# Side-chain changes in a minibinder against a tetratricopeptide repeat protein

The target was a tetratricopeptide repeat protein from Betaproteobacteria, possibly one domain of a larger chain. Its binding site spanned several helices and a short loop, mixing nonpolar and charged side chains.

Target sequence: MAQHFRFLFQRVCLAFLLAAWLPAPAAQAKEPMTQQQALRTLNHSNPQRRFEAMNRLAVIGTADAADAVLPRLHDKEPGLRNVALGTVWQMWGRTGDKEIDTLYGDGTAEMKEGNVLEAIRIFSDIIAKRPAFAEAWNKRATLYFMVGQFELSMQDCEEVLKRAPKHFGALSGYAQMLAERDQPEKALELMQRAVAVNPNMVNAELLMADLRRRIEIKRKQMV

Starting 63-residue minibinder: MKEIEKLFKNLEDLLRNVYFLSFMLSPEEFKDFLSGFSPEIKEEIRKYFKERGLYLPEEYLEN

In silico complex, binder last:
């Protein structure tokens, strides 16, 4: 008899205490989208749904899935084009491997502090451990450019493009270095590919116009 | 910040690099890169882009 009352009282008290401790918003919270759910939502007819999907991917999306976001750089909504730009860059910098993603963060932190040689060392370590991670090559290409190692920078841009052919950062950076080295035909081809992926590079038109002019001058001189 | 400026041989080298990096970095990274420069260098960057008809968001040059 005493055991029955204690058991029943204990069950009632436990249920009451658990209900009192759960805040209503937390108890009603929906599970956030997975990467796959967000990827399926990228082409939704409702722009608010596309916005939510891209915001989710900016937080959890990985480089393997970044190509799926690239069409949103042509979104009908101009504001969503800017969201897509940020989302793609975030996804390019994430592998889903905790060790690699931690090293990547260390590398970008050194880069931000201006510790270029240390950042090169870190991205080289990432490349050795995960050679398929295109953004690690792109970061090292950027750092080599900053210190005037243009041949090494161009070599790393080629490695980016083998892995991520639509990487408009590497396409445009490589094109600029080729333009400086009197290869305007190849530079224009790479810039055209970059603009095709990302039509929002406002300054790209001026570079391409200059490249077309230089190519025309060279053609006239070949007679 | 001052360390960033020392990476470059001179002002002309710095300005050329800023233009090239505007394509190679994310918008967030490029804004962070510019934030490391002195107000004097930021004004030189503004002049460089303006003289060439190049777009640069004004918020990237805020101190």
């Amino acid at each position: 008899m005493a055991q029955h009352f204690r058991f029943l009282f204990q069950r009632v008290c436990l249920a009451f205490l658990l209900a009192a401790w759960l805040p209503a918003p937390a108890a009603q919270a929906k599970e956030p989208m997975t990467q796959q759910q967000a990827l399926r939502t990228l082409n939704h007819s409702n722009p608010q749904r596309r916005f939510e999907a891209m915001n989710r991917l900016a937080v959890i999306g990985t480089a393997d899935a970044a190509d799926a976001v690239l069409p949103r750089l042509h979104d009908k909504e101009p504001g969503l084009r800017n969201v897509a730009l940020g989302t793609v860059w975030q996804m390019w910098g994430r592998t889903g491997d905790k060790e690699i993603d931690t090293l990547y963060g260390d590398g970008t932190a050194e880069m931000k502090e201006g510790n270029v040689l240390e950042a090169i060392r870190i991205f080289s370590d990432i490349i050795a451990k995960r050679p398929a991670f295109a953004e690690a090559w792109n970061k090292r290409a950027t750092l080599y450019f900053m210190v005037g190692q243009f041949e090494l920078s161009m070599q790393d841009c080629e490695e980016v493009l083998k892995r991520a052919p639509k990487h408009f950062g590497a396409l445009s950076g490589y094109a600029q270095m080729l333009a400086e080295r009197d290869q305007p035909e190849k530079a224009l081809e790479l810039m055209q590919r970059a603009v095709a992926v990302n039509p929002n590079m406002v300054n790209a038109e001026l570079l391409m116009a200059d490249l077309r002019r230089r190519i025309e001058i060279k053609r006239k001189q070949m007679v | 910040m001052k360390e960033i400026e020392k990476l470059f041989k001179n002002l002309e080298d710095l300005l050329r690099n800023v233009y090239f990096l505007s394509f190679m970095l994310s918008p967030e990274e490029f804004k962070d890169f510019l934030s490391g420069f002195s107000p004097e260098i930021k004004e030189e960057i503004r002049k460089y882009f303006k003289e060439r008809g190049l777009y640069l968001p004004e918020e990237y040059l805020e101190n």

All structures and effects on binding were computed, not measured. Below, residues numbered up to 63 belong to the binder, and higher numbers to the target.

Initially, the binder's second helix lay against target Thr142, Phe145, Met146 and Gln176, while its third faced Lys112 and Lys139. Each mutant was built on and compared with the incumbent, the best design so far.

## 1. Asp32Trp and Tyr55Leu

The Asp32Trp/Tyr55Leu mutant was predicted to bind worse and was dropped. In the third helix, Trp32 still rested against target Lys112 but could not form the aspartate's salt bridge. Loop residue 55 kept its hydrogen bond to Asn203, which used the backbone. Either mutation could have been responsible.

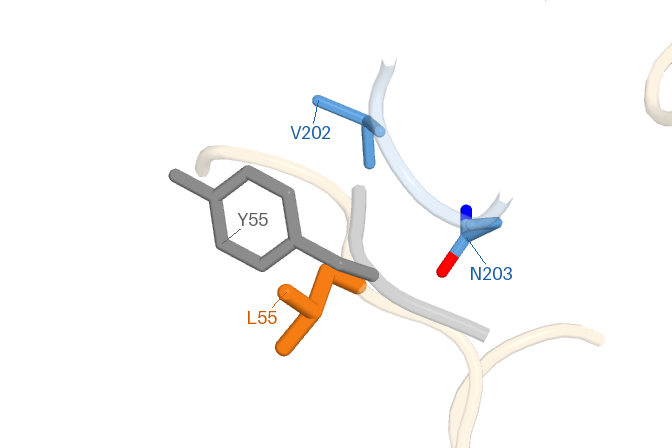
Tyr55Leu beside Val202 and Asn203, with the old side chain gray, the new one orange and target residues blue. Dashes in these pictures mark polar contacts in a single prediction; some don't hold up in repeat predictions, and the text doesn't count them.

## 2. Glu3Lys and Asn17Ser

Under Glu3Lys and Asn17Ser, predicted binding was better, and this mutant became the incumbent. In the first helix, Glu3 had lacked a steady partner, whereas Lys3 hydrogen-bonded to target Asn115. Ser17 preserved the second helix's contact with Phe145, which Leu21 now joined. The new hydrogen bond plausibly helped, although the mutations were not separated.

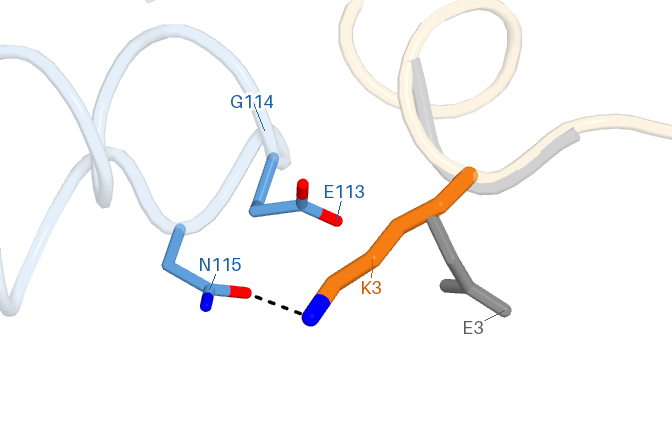
Glu3Lys near target Glu113, Gly114 and Asn115.

## 3. Phe20Ile and Phe23Gly

Phe20Ile with Phe23Gly gave essentially no change in predicted binding and was not kept. Ile20 held target Phe145 and Gln176 but lost Glu180. Gly23 only grazed the surface, giving up the ring's packing against Ser172, Gln176, Asn203 and Ala204. Met24 gained Ala141, but the contacts did not explain why so much loss was tolerated.

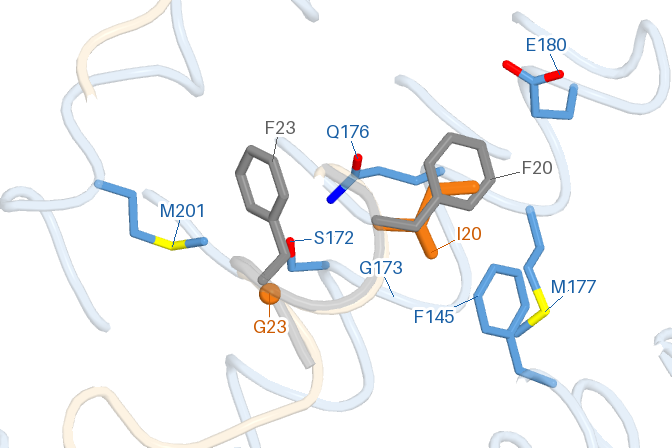
Phe20Ile and Phe23Gly among target residues including Phe145, Ser172, Gln176 and Glu180.

## 4. Ser26Thr and Tyr55Leu

Relative to the incumbent, Ser26Thr with Tyr55Leu lowered predicted affinity and was discarded. Both loop positions kept their partners: residue 26 lay against target Trp89, and residue 55 against Val202, with its backbone bonded to Asn203. The contacts offered no explanation.

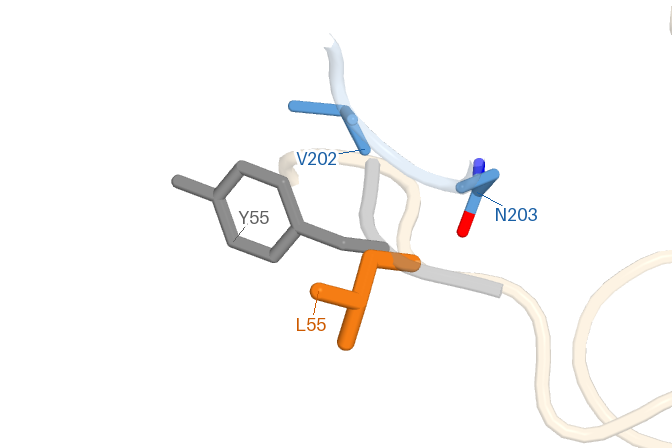
Tyr55Leu next to target Val202 and Asn203.

## 5. Phe8Leu and Arg52Tyr

The mutant carrying Phe8Leu and Arg52Tyr was predicted to bind far worse and was rejected. Loop residue Phe8 had only brushed target Met146, and Arg52, in the fourth helix, had only brushed Leu206. Neither replacement made steady contact. Elsewhere, Leu7 left Val116, Ser17 left Phe145, and Phe23 lost its backbone hydrogen bond to Ser172. These scattered losses suggested that one or both original residues supported the binder's own shape.

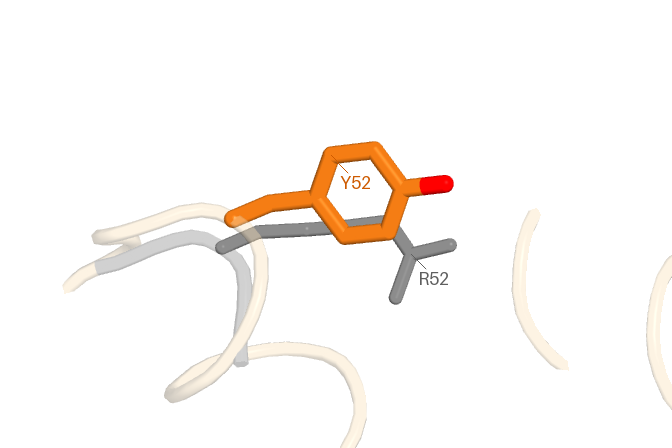
Arg52Tyr, with no target residue close enough to be drawn.

## 6. Phe8Ile and Asp32Trp

With Phe8Ile and Asp32Trp, modelled binding was worse, so the incumbent stood. Ile8 lost the faint contact with target Met146, while Trp32 stayed against Lys112. Leu7 again left Val116, Phe23 lost its bond to Ser172, and Phe33 left Met146. The recurring losses hinted that the ring at position 8 held other interface residues in place.

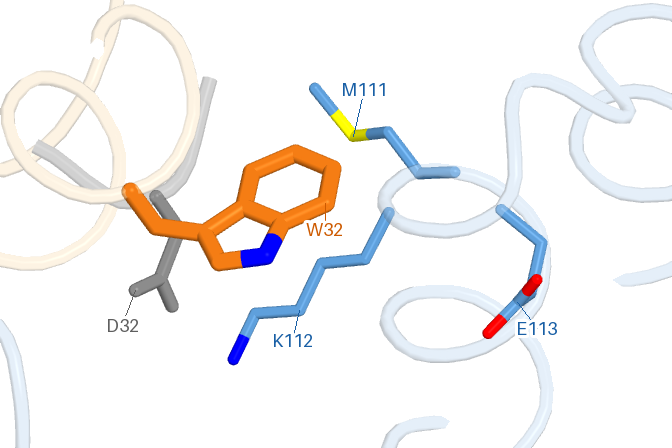
Asp32Trp beside target Met111, Lys112 and Glu113.

## 7. Phe8Tyr and Phe20Tyr

Phe8Tyr with Phe20Tyr made a binder of about equal predicted strength, which was not retained. Tyr8 still brushed target Met146, consistent with an aromatic ring sufficing there. Tyr20 kept the phenylalanine's contacts and added a hydrogen bond to Glu180. That bond brought no net benefit, perhaps because polar groups must shed water to pair.

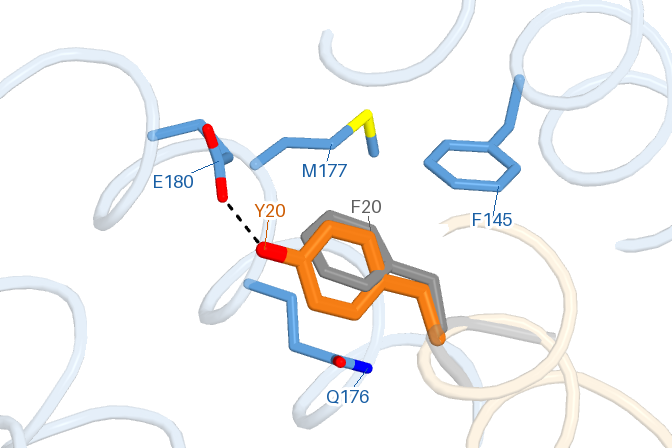
Phe20Tyr with target Phe145, Gln176, Met177 and Glu180.

## 8. Leu7Phe and Asp32Met

Against the incumbent, Leu7Phe with Asp32Met reduced predicted affinity and was set aside. In the first helix, Phe7 reached target Val147 as well as Val116, and Ile4 gained Met146. Met32 remained against Lys112 but lacked a complementary charge. The larger ring may have fitted poorly, or the lost charge may have mattered.

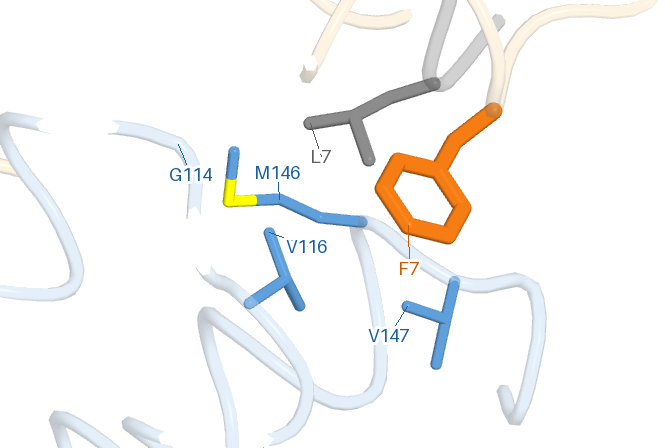
Leu7Phe near target Gly114, Val116, Met146 and Val147.

## 9. Ser17Trp and Phe23Tyr

The Ser17Trp/Phe23Tyr mutant was expected to bind worse and went no further. Trp17, despite its size, still contacted only target Phe145. Tyr23 lost Asn203, Ala204 and the backbone bond to Ser172, while Phe20 parted from Gln176 and Leu7 from Val116. Added bulk at either position may have displaced the second helix.

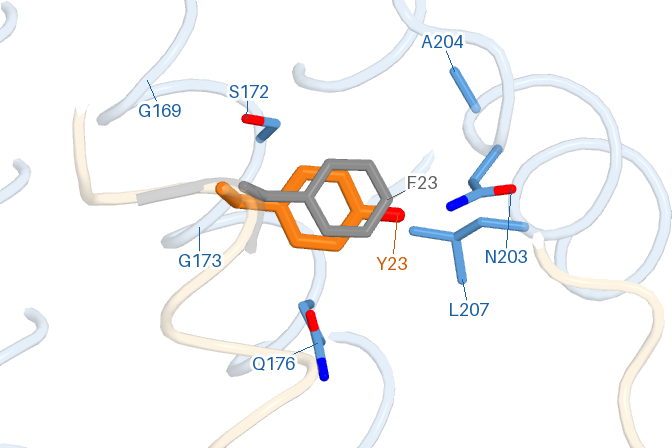
Phe23Tyr among target residues including Ser172, Gln176, Asn203 and Ala204.

## 10. Phe20Ile and Leu25Met

Under Phe20Ile and Leu25Met, predicted binding improved, giving a new incumbent. Ile20 covered target Phe145, Gln176 and Glu180, though without the former backbone hydrogen bond. Loop residue Leu25 had merely skimmed Trp89, Met111 and Thr142, whereas Met25 settled against Thr142, perhaps through its greater flexibility. Tyr19 also gained Gln176, and Phe23 gained Leu207. Neither mutation could be credited alone.

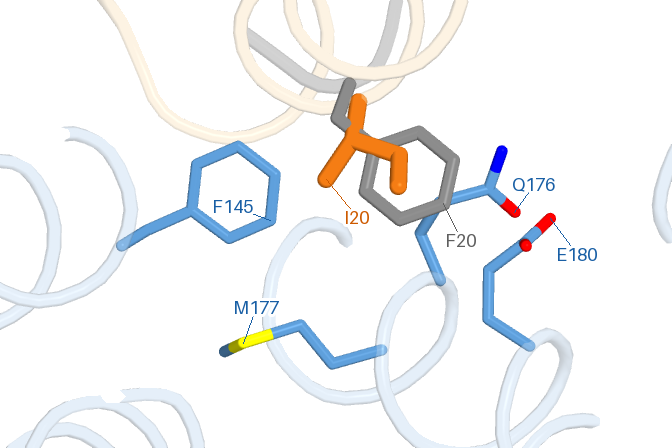
Phe20Ile facing target Phe145, Gln176, Met177 and Glu180.

## 11. Glu29Asp and Gly36Leu

Glu29Asp with Gly36Leu yielded a better predicted binder, which replaced the incumbent. In the third helix, the shorter Asp29 kept the salt bridge with target Lys139 but gave up packing against it. Leu36 lay against Glu113 and Gly114, where glycine had made no steady contact. Met25 gained Met146, and Asp32 lost its salt bridge with Lys112. Leucine's added surface and stronger helix preference were plausible contributors.

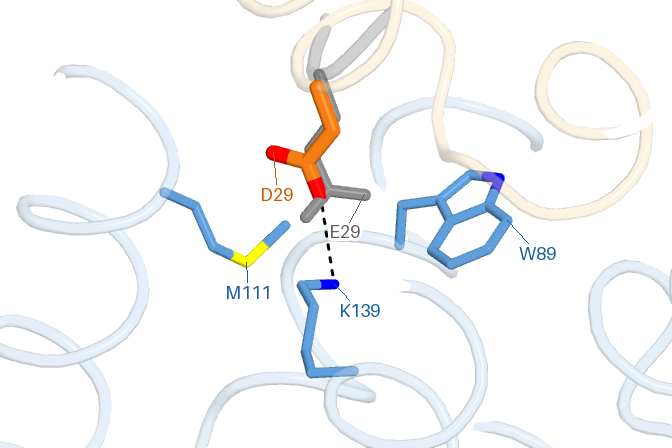
Glu29Asp near target Trp89, Met111 and Lys139.

## 12. Ile20Asn and Tyr55Leu

Ile20Asn with Tyr55Leu left predicted affinity near the incumbent's and was not adopted. Asn20 stayed against target Phe145, lost Glu180 and hydrogen-bonded to Gln176, while Phe23 gained a backbone bond to Gly173. Leu55 retained Val202 and Asn203. Tyr55Leu was thus either harmless here or offset by its partner.

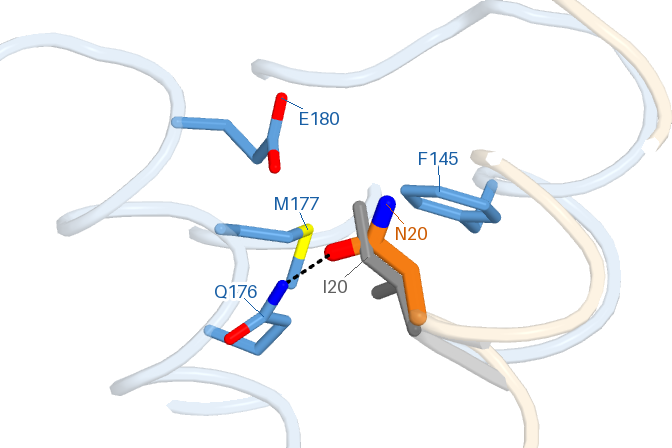
Ile20Asn with target Phe145, Gln176, Met177 and Glu180.

## 13. Leu7Phe and Met25Leu

The mutant combining Leu7Phe and Met25Leu was predicted to bind worse and was dropped. Phe7 kept target Val116 but exchanged Met146 for Val147. Leu25 kept Thr142 but also lost Met146. Both mutations therefore uncovered the same nonpolar side chain, a possible cause of the decline.

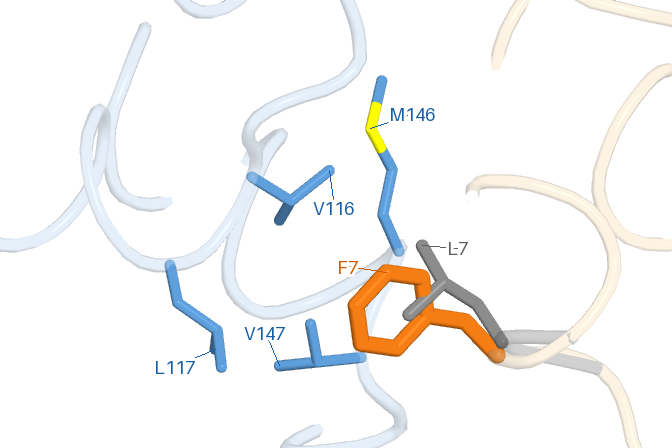
Leu7Phe beside target Val116, Leu117, Met146 and Val147.

## 14. Arg16His and Leu21Ile

With Arg16His and Leu21Ile, modelled binding was about the same, and the incumbent remained. In the second helix, His16 replaced the arginine's salt bridge to target Glu180 with a hydrogen bond. Ile21 kept Phe145 and Met146. Phe23 lost Met191, Met24 lost Gly173 and Met25 lost Met146, so neither these contacts nor the salt bridge appeared essential.

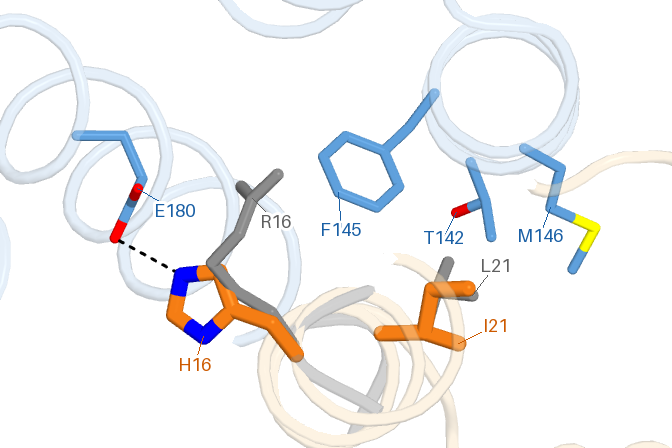
Arg16His and Leu21Ile near target Thr142, Phe145, Met146 and Glu180.

## 15. Ile20Glu and Tyr55Phe

Ile20Glu with Tyr55Phe produced no clear change in predicted binding and was not kept. Glu20 preserved the isoleucine's packing and formed a salt bridge with target Arg181, but approached the like-charged Glu180. Attraction and repulsion may have cancelled. Phe55 retained Val202 and Asn203, suggesting that the tyrosine hydroxyl was dispensable.

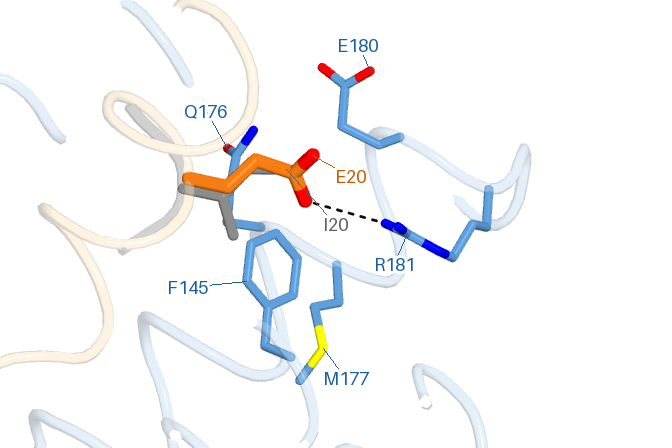
Ile20Glu among target Phe145, Gln176, Met177, Glu180 and Arg181.

## The final design and the target's preferences

The best design was mutant 11, carrying Glu3Lys, Asn17Ser, Phe20Ile, Leu25Met, Glu29Asp and Gly36Leu. It was predicted to bind far better than the starting design, with a confidently modelled interface.

Final sequence: MKKIEKLFKNLEDLLRSVYILSFMMSPEDFKDFLSLFSPEIKEEIRKYFKERGLYLPEEYLEN

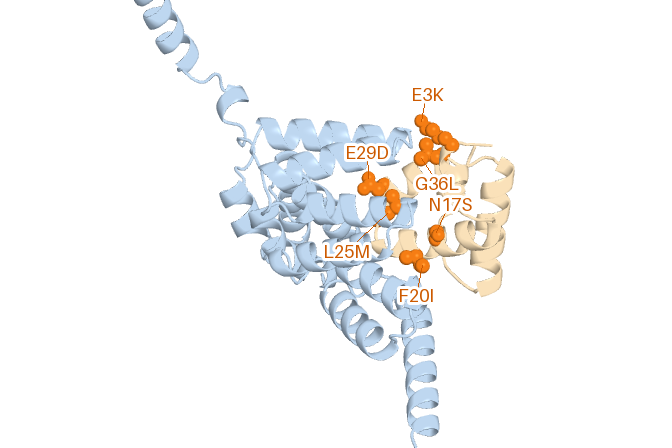
The final complex, with the target pale blue, the binder pale orange and side chains that differ from the start as orange spheres.

The predictions favored nonpolar cover of target Thr142, Phe145 and Met146, supplied by binder Leu7, Leu21, Met24, Met25 and Phe33, with a small serine at 17. Around this core, they favored a hydrogen-bond donor at 3 for Asn115, an acid at 29 for Lys139, and leucine at 36 against Glu113 and Gly114. Position 20 accepted aromatic, aliphatic and polar residues. Phe23 packed broadly between Ser172 and Leu207, although glycine was tolerated alongside Phe20Ile. Residue 55 bonded to Asn203 through its backbone, and an aromatic side chain was the safer choice there.

The predictions disfavored mutants with an aliphatic residue at 8, phenylalanine at 7, tryptophan or methionine at 32, or Trp17 with Tyr23, and the steepest decline came from Leu8 with Tyr52. Because every mutant carried two mutations, these single-position preferences remained inferences.